# Nanobody design at the strand edge and helical face of PqqD

An aspartate stood out at the binding site on coenzyme PQQ synthesis protein D (PqqD) from Actinomycetes, carrying a negative charge on a helical face of otherwise hydrophobic and basic residues. All structures and binding effects described here were predicted by computation, and none was measured.

Target sequence: MILALADGVSFRQTNTGLVMLFNRVSGIMYELNETAAEIAKIVADGATRLDELVDRMCVAFDGDSALIGEDTRRFVSDFIKLGIVTAREGED

Starting nanobody sequence: EVKLVESGGGLVQPGGSLRLSCAASGSILIFWAIGWYRQTPGKQRDLVADILPNGILRYGDSVKGRFTISRDNTKNTVYLQMNSLKPEDTAVYYCYGLDFDDREYWGQGTQVTVSS

Backbone model:
């Protein structure tokens, strides 16, 4: 599964460090917590495999890798449902 | 069957503030999305704000920076703090929930009127 930001979605960060996504087609702003913000940052930098994203999240955050992985997959599922991330089948 | 009941609407002057409450008759954790839509006569209901899984918040473009959504899971209640109110915020505000089976739940609506 290869992930990218949907067309029309932009990554934004305030001067206080709050991370947001803005969908200019729908006009909806998404205010992200720390975990969602890191996922969005990684995917915004370029098309990203889901397993690579999980690995990078485990590097970025302290804690149980299985729990971080589960949370990462849940956030990705939510982002896809919201239409702010697109997914296509990869080679894995 | 979970029911959603709004309160806190009313008449307020431009620049003023209001706080809406939406009380659920059961756990709000059944909802994938829970929050607020608003409607003016003759128009479609528009997203105002809602709360998504894992603490992601959505805001409509016209209310960003002025409205804040929050929840209290122990009271099964969702709040909408509305600041810097404008006449164009005048509408019926509906509490709205979408559960994990994509079933929709609507409150009865509460009128908010911003006028001198």
């Amino acid at each position: 599964m290869i992930l990218a930001l949907a067309d029309g979605v932009s990554f934004r960060q305030t001067n206080t460090g709050l991370v947001m996504l803005f969908n200019r087609v729908s006009g909806i702003m998404y205010e992200l917590n720390e975990t969602a913000a890191e996922i969005a940052k990684i995917v915004a930098d370029g098309a990203t495999r889901l397993d690579e994203l999980v690995d990078r999240m485990c590097v970025a955050f302290d804690g149980d890798s299985a729990l971080i992985g589960e949370d990462t997959r849940r956030f990705v599922s939510d982002f896809i449902k919201l239409g702010i991330v697109t997914a296509r089948e990869g080679e894995d | 069957e979970v029911k959603l009941v709004e309160s806190g609407g009313g008449l307020v002057q431009p620049g003023g503030s209001l706080r809406l409450s939406c009380a659920a008759s059961g756990s709000i954790l059944i909802f994938w999305a829970i929050g607020w839509y608003r409607q003016t006569p003759g128009k479609q209901r528009d997203l105002v704000a809602d709360i998504l899984p894992n603490g992601i918040l959505r805001y409509g473009d016209s209310v960003k920076g002025r409205f804040t959504i929050s929840r209290d899971n122990t009271k099964n209640t969702v709040y909408l703090q509305m600041n810097s109110l404008k006449p164009e915020d005048t509408a019926v505000y509906y509490c709205y929930g979408l559960d994990f089976d994509d079933r929709e739940y609507w409150g009865q609506g509460t009128q908010v009127t911003v006028s001198s």

Residues were numbered sequentially along each chain, not by an antibody scheme. The aspartate, target D78, formed hydrogen bonds with binder W32 in CDR1 and N54 in CDR2. Nearby, binder I56 nestled among target L32, A36, F75 and F79. Along the edge of the target's sheet, binder L57, Y59 and D61 paired backbone to backbone with target E31, M29 and G27, respectively. Each variant was built from the best nanobody so far, the current lead, and compared with it.

## The helical face and the edge strand

W32Y/L57E decreased predicted affinity relative to the starting design. Binder W32 had rested against target K81 and L82 while bonding to D78, and binder L57 had lain against target E31. The variant could not be placed reliably. Repulsion between the new glutamate and target E31 was plausible, but its effect could not be separated from that of the tyrosine.

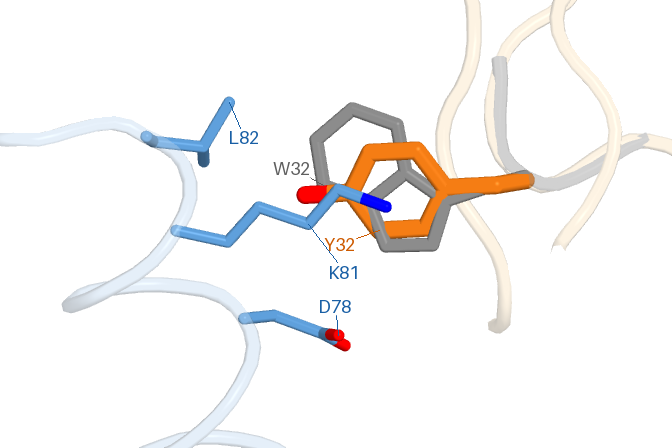
W32Y is laid onto the earlier pose beside target D78, K81 and L82, with the old side chain gray, the new one orange and target residues blue. Dashes in these pictures mark polar contacts in a single prediction; the text follows the consensus of the predictions, so the two can differ.

With P53M/Y59V, computed binding also went down, and the starting design remained the current lead. Binder P53 had contacted target D78, and binder Y59 had leaned on target M29. No dependable binding geometry emerged, so losses of proline rigidity or aromatic packing were only possible explanations.

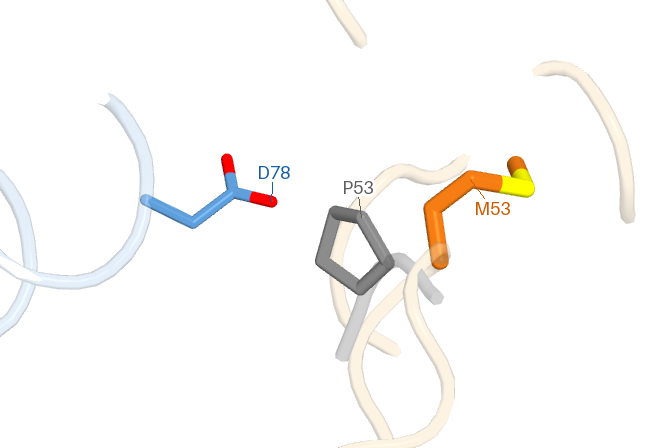
P53M is superimposed on the earlier pose next to target D78.

The W32Q variant was predicted to bind more tightly and became the current lead. Glutamine held none of the tryptophan's contacts with target D78, K81 and L82. Binder R58 also lost its packing against target L82, and binder D102 its salt bridge to target K81. These losses did not explain the gain, although the result suggested that the tryptophan was dispensable.

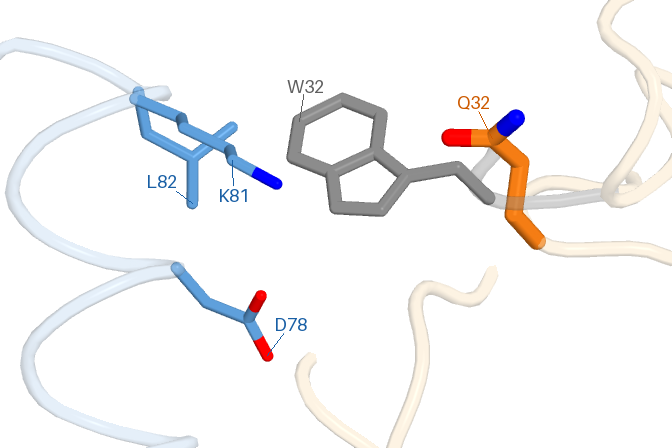
W32Q is shown with target D78, K81 and L82.

L57K/L98E increased predicted affinity, and both changes were carried forward. Binder K57 preserved the leucine's backbone hydrogen bond and packing with target E31 and added a salt bridge to it. Lysine suits such a site because its long aliphatic stem can pack while its tip pairs with the acid. Binder position 98, in CDR3, had no persistent contact before or after. The salt bridge was therefore the more visible explanation, though neither change was tested alone.

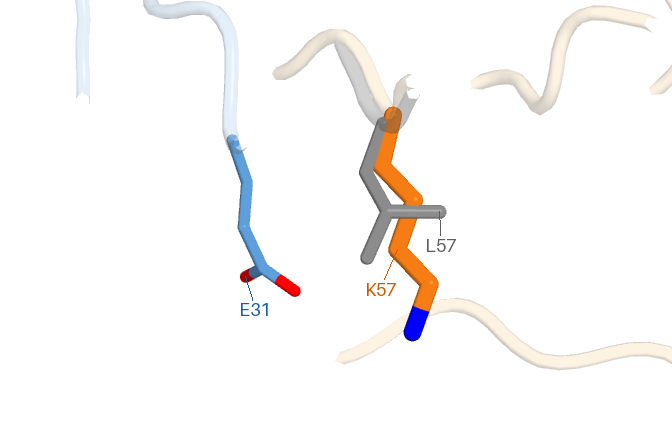
L57K is shown beside target E31.

Computed binding went up again with P53R, which joined the current lead. By this stage the proline no longer engaged the target consistently, and neither did the arginine that replaced it. Elsewhere, framework residue D61 of the binder lost contact with target F22. The contacts left the improvement unexplained.

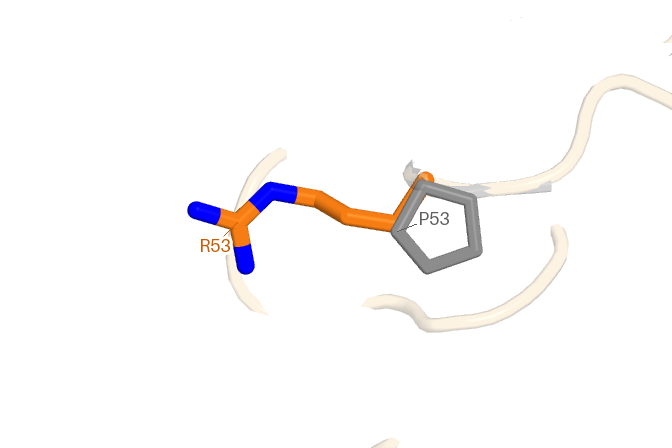
P53R is shown with no target residue near enough to be drawn.

## CDR2 and the hydrophobic patch

L52F/D102F caused a large decrease in predicted affinity and was dropped. Binder F52 lay against target L82, as the leucine had, while binder position 102 only grazed target K81 with either side chain. Such similar contacts gave no clear cause. Crowding at position 52 or removal of an acid near the target lysine might have contributed.

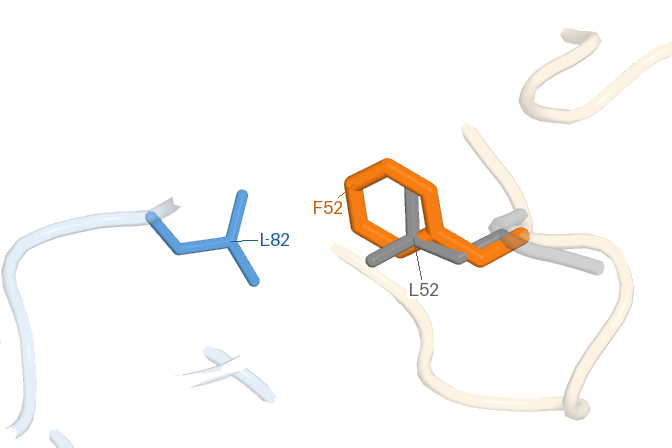
L52F is shown against target L82.

The G55W/Y59H variant was predicted to bind far more weakly. In the current lead, binder G55 just brushed target N33, and binder Y59 both paired with and packed against target M29. The variant's position on the target was uncertain. Tryptophan may have been too bulky for the CDR2 turn, although the histidine could also have been responsible.

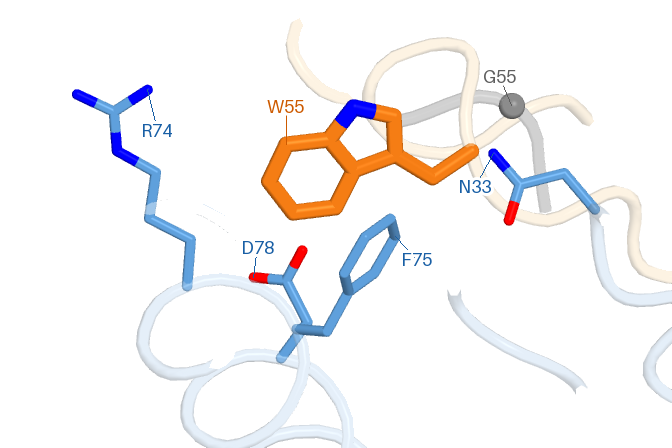
G55W is shown among target N33, R74, F75 and D78.

N54R/R58K left computed binding about the same and was not retained. Binder R54 kept the backbone hydrogen bond to target N33 and the packing with F75, and replaced the hydrogen bond to target D78 with a salt bridge. It also pressed against target R74, bringing positive charges together. Binder K58 still contacted target I28 and Y30 but no longer reached L82. The gains and losses may have cancelled.

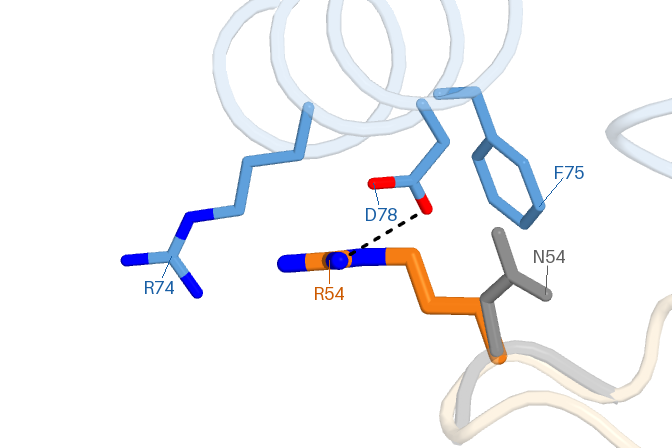
N54R is shown with target R74, F75 and D78.

Predicted affinity increased with Q32F/N54G, making this variant the current lead. Binder Q32, which by then had a hydrogen bond to target K81, gave way to a ring that lay across target D78, K81 and L82. Binder G54 retained the backbone bond to target N33 but gave up the asparagine's contacts with target F75 and D78. The salt bridge from binder K57 to target E31 also disappeared. Broader packing on the helix or an easier turn at glycine could have outweighed these losses.

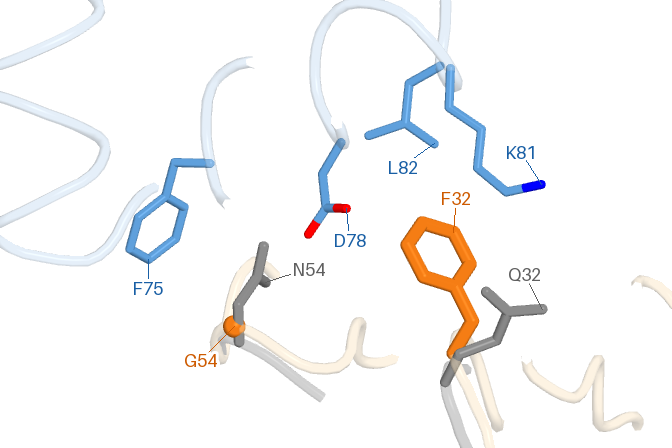
Q32F and N54G are shown with target F75, D78, K81 and L82.

F32L/R53P sent computed binding sharply down. The changes removed the aromatic ring from the target helix, along with an arginine that now packed against target R74 and D78 and formed a salt bridge with the latter, despite the like charge of the former. The variant had no reliable placement. Its decline was consistent with the earlier benefit of P53R, but could not be assigned to either change.

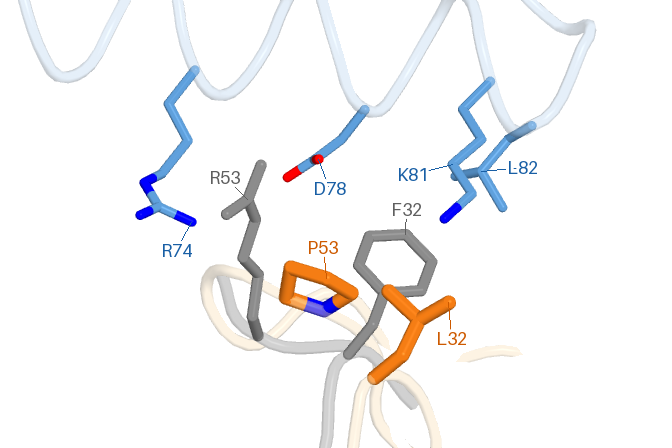
F32L and R53P are shown with target R74, D78, K81 and L82.

## The loops and the strand pairing

For G55H/K57D, predicted affinity decreased greatly, and the binding geometry was unresolved. Histidine added bulk where binder G55 had skimmed target N33, while aspartate put a negative charge where binder K57 had lain along target E31. Both crowding and repulsion were plausible. As with L57E, an acid at position 57 accompanied a loss without being tested separately.

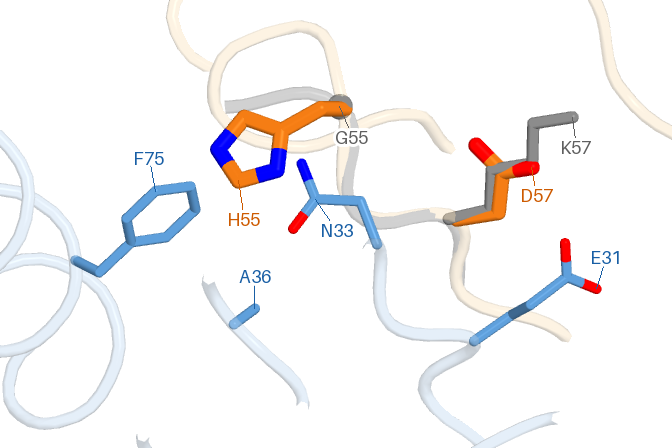
G55H and K57D are laid onto the earlier pose near target E31, N33, A36 and F75.

F31L made no appreciable difference to computed binding, and the current lead kept its phenylalanine. Neither side chain at this CDR1 position made lasting contact with the target, which probably explained the tolerance.

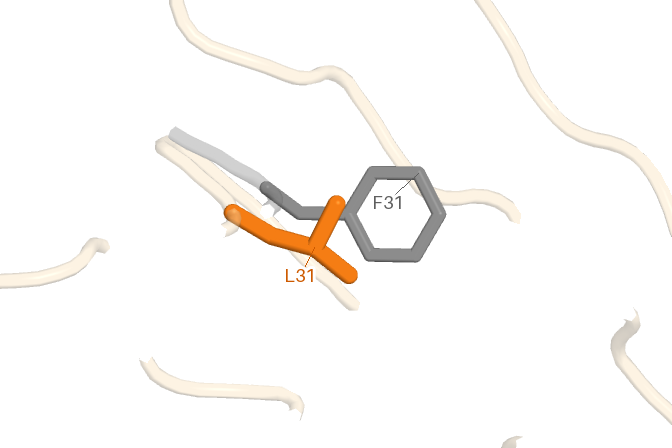
F31L is shown without target residues, as none lies close enough.

The G55F variant was predicted to bind much more weakly and could not be positioned with confidence. This single change isolated binder position 55. Because the glycine had only marginal contact with target N33, its value probably lay in its small size or in backbone angles that other residues adopt poorly.

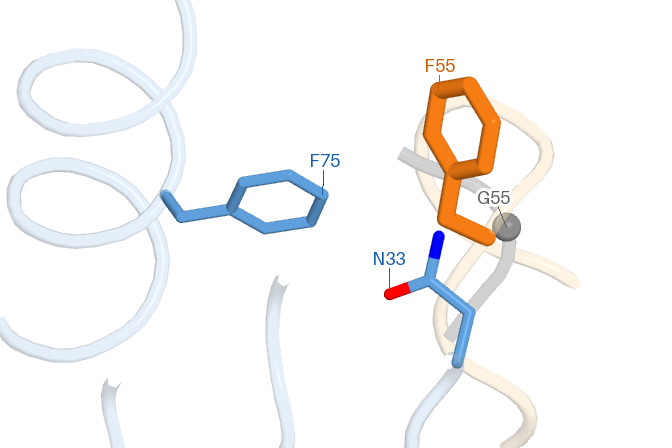
G55F is shown near target N33 and F75.

Computed binding also went down with G55P, though less steeply. Proline touched target N33 as lightly as glycine had, so no lost contact accounted for the result. Its ring restricts the backbone, which supported the inference that this turn depended on the conformational freedom of glycine.

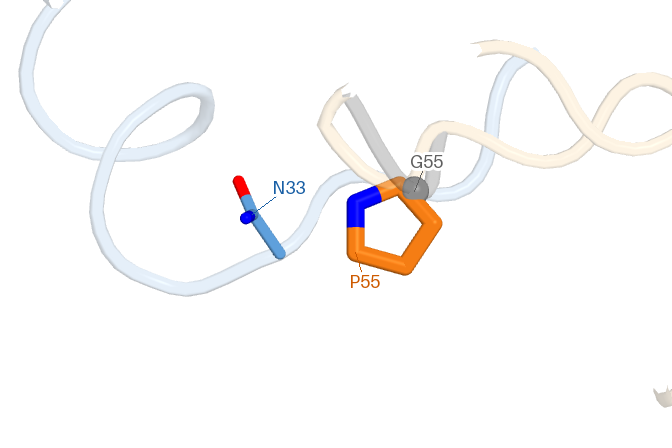
G55P is shown next to target N33.

With Y59I, predicted affinity was essentially unchanged, and the tyrosine stayed. Binder I59 maintained the backbone hydrogen bond with target M29, but its side chain packed against target E31 instead. Binder K57 lost its own packing there, while binder R58 gained contact with target L82. An aromatic ring thus appeared unnecessary at position 59, at least while the strand pairing held.

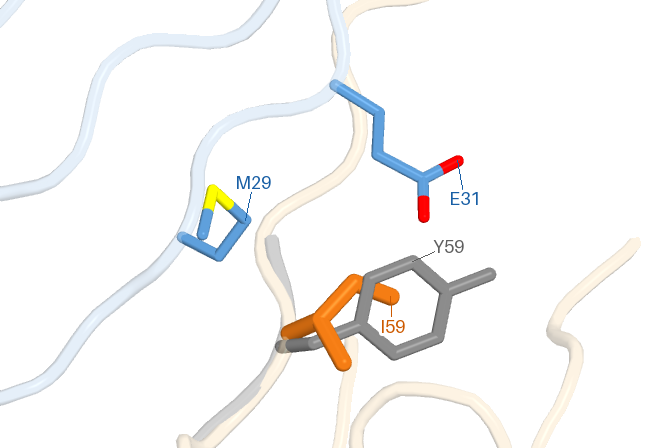
Y59I is shown with target M29 and E31.

R58Y/Y59M produced a large drop in computed binding, with no trustworthy arrangement of the complex. Binder R58 had stretched across target I28 and Y30, and binder Y59 had rested on target M29. Since position 59 had accepted isoleucine, replacing the flexible, charged arginine with a rigid ring was a reasonable suspect. Methionine, however, was never examined alone.

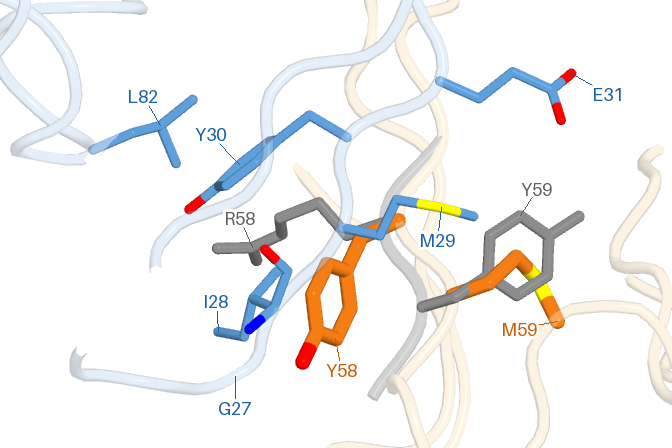
R58Y and Y59M are overlaid on the earlier pose with target G27, I28, M29, Y30, E31 and L82.

The L52T/R103E variant was predicted to bind more tightly, and both changes were kept. The smaller binder T52 still touched target L82, which binder I56 and R58 now reached as well. Binder K57 regained its salt bridge to target E31, while binder D61 lost its backbone bond with target G27. Binder position 103 stayed free of stable contacts. Threonine may have let CDR2 settle closer to the helix, but an indirect effect of the CDR3 charge reversal could not be excluded.

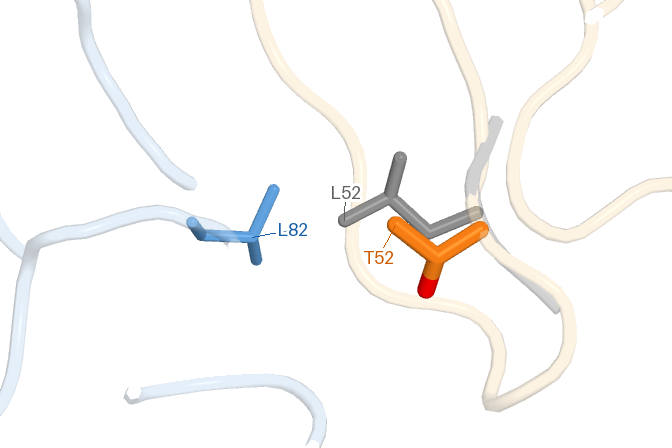
L52T is shown beside target L82.

## The assembled interface

That variant was the best design overall, with a confidently modelled interface and a predicted affinity far above that of the starting nanobody. Its net changes were W32F/L52T/P53R/N54G/L57K/L98E/R103E.

Final nanobody sequence: EVKLVESGGGLVQPGGSLRLSCAASGSILIFFAIGWYRQTPGKQRDLVADITRGGIKRYGDSVKGRFTISRDNTKNTVYLQMNSLKPEDTAVYYCYGEDFDDEEYWGQGTQVTVSS

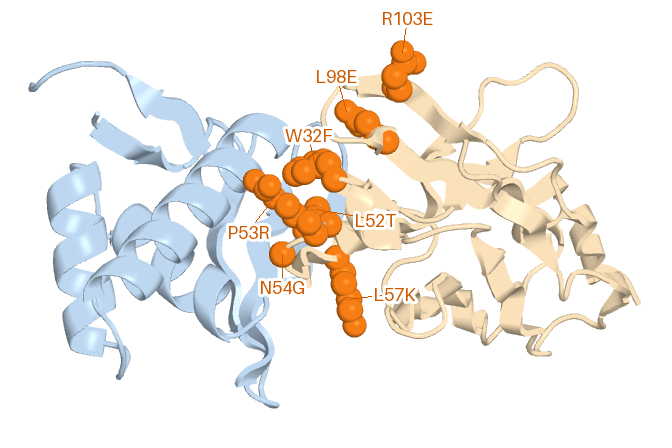
The final complex is shown with the target pale blue, the binder pale orange and the side chains that differ from the start as orange spheres.

The predictions favored a binder that joined strand pairing to hydrophobic packing, mainly through CDR2. Binder I56, which was never varied, sat among target Y30, L32, A36, F75, F79 and L82. Binder positions 57 and 59 supplied backbone bonds to target E31 and M29, with a long positive side chain favored at 57 and either tyrosine or isoleucine accepted at 59. Between them, a long basic residue at 58 covered target I28 and Y30.

On the helical face, the favored combination had phenylalanine at binder position 32, a compact threonine at 52 and glycines at 54 and 55, although only the glycine at 55 was supported by single changes. Acids at binder positions 98 and 102 formed salt bridges with target K81 in the final model. Arginine was preferred to proline at binder position 53 for reasons that remained unclear, since it ended up near the like-charged target R74 without its bridge to D78.

The predictions argued most clearly against replacing binder G55 with a bulky or rigid residue. On the weaker evidence of paired changes, they also disfavored an acid facing target E31, phenylalanines at binder positions 52 and 102, and tyrosine at binder position 58.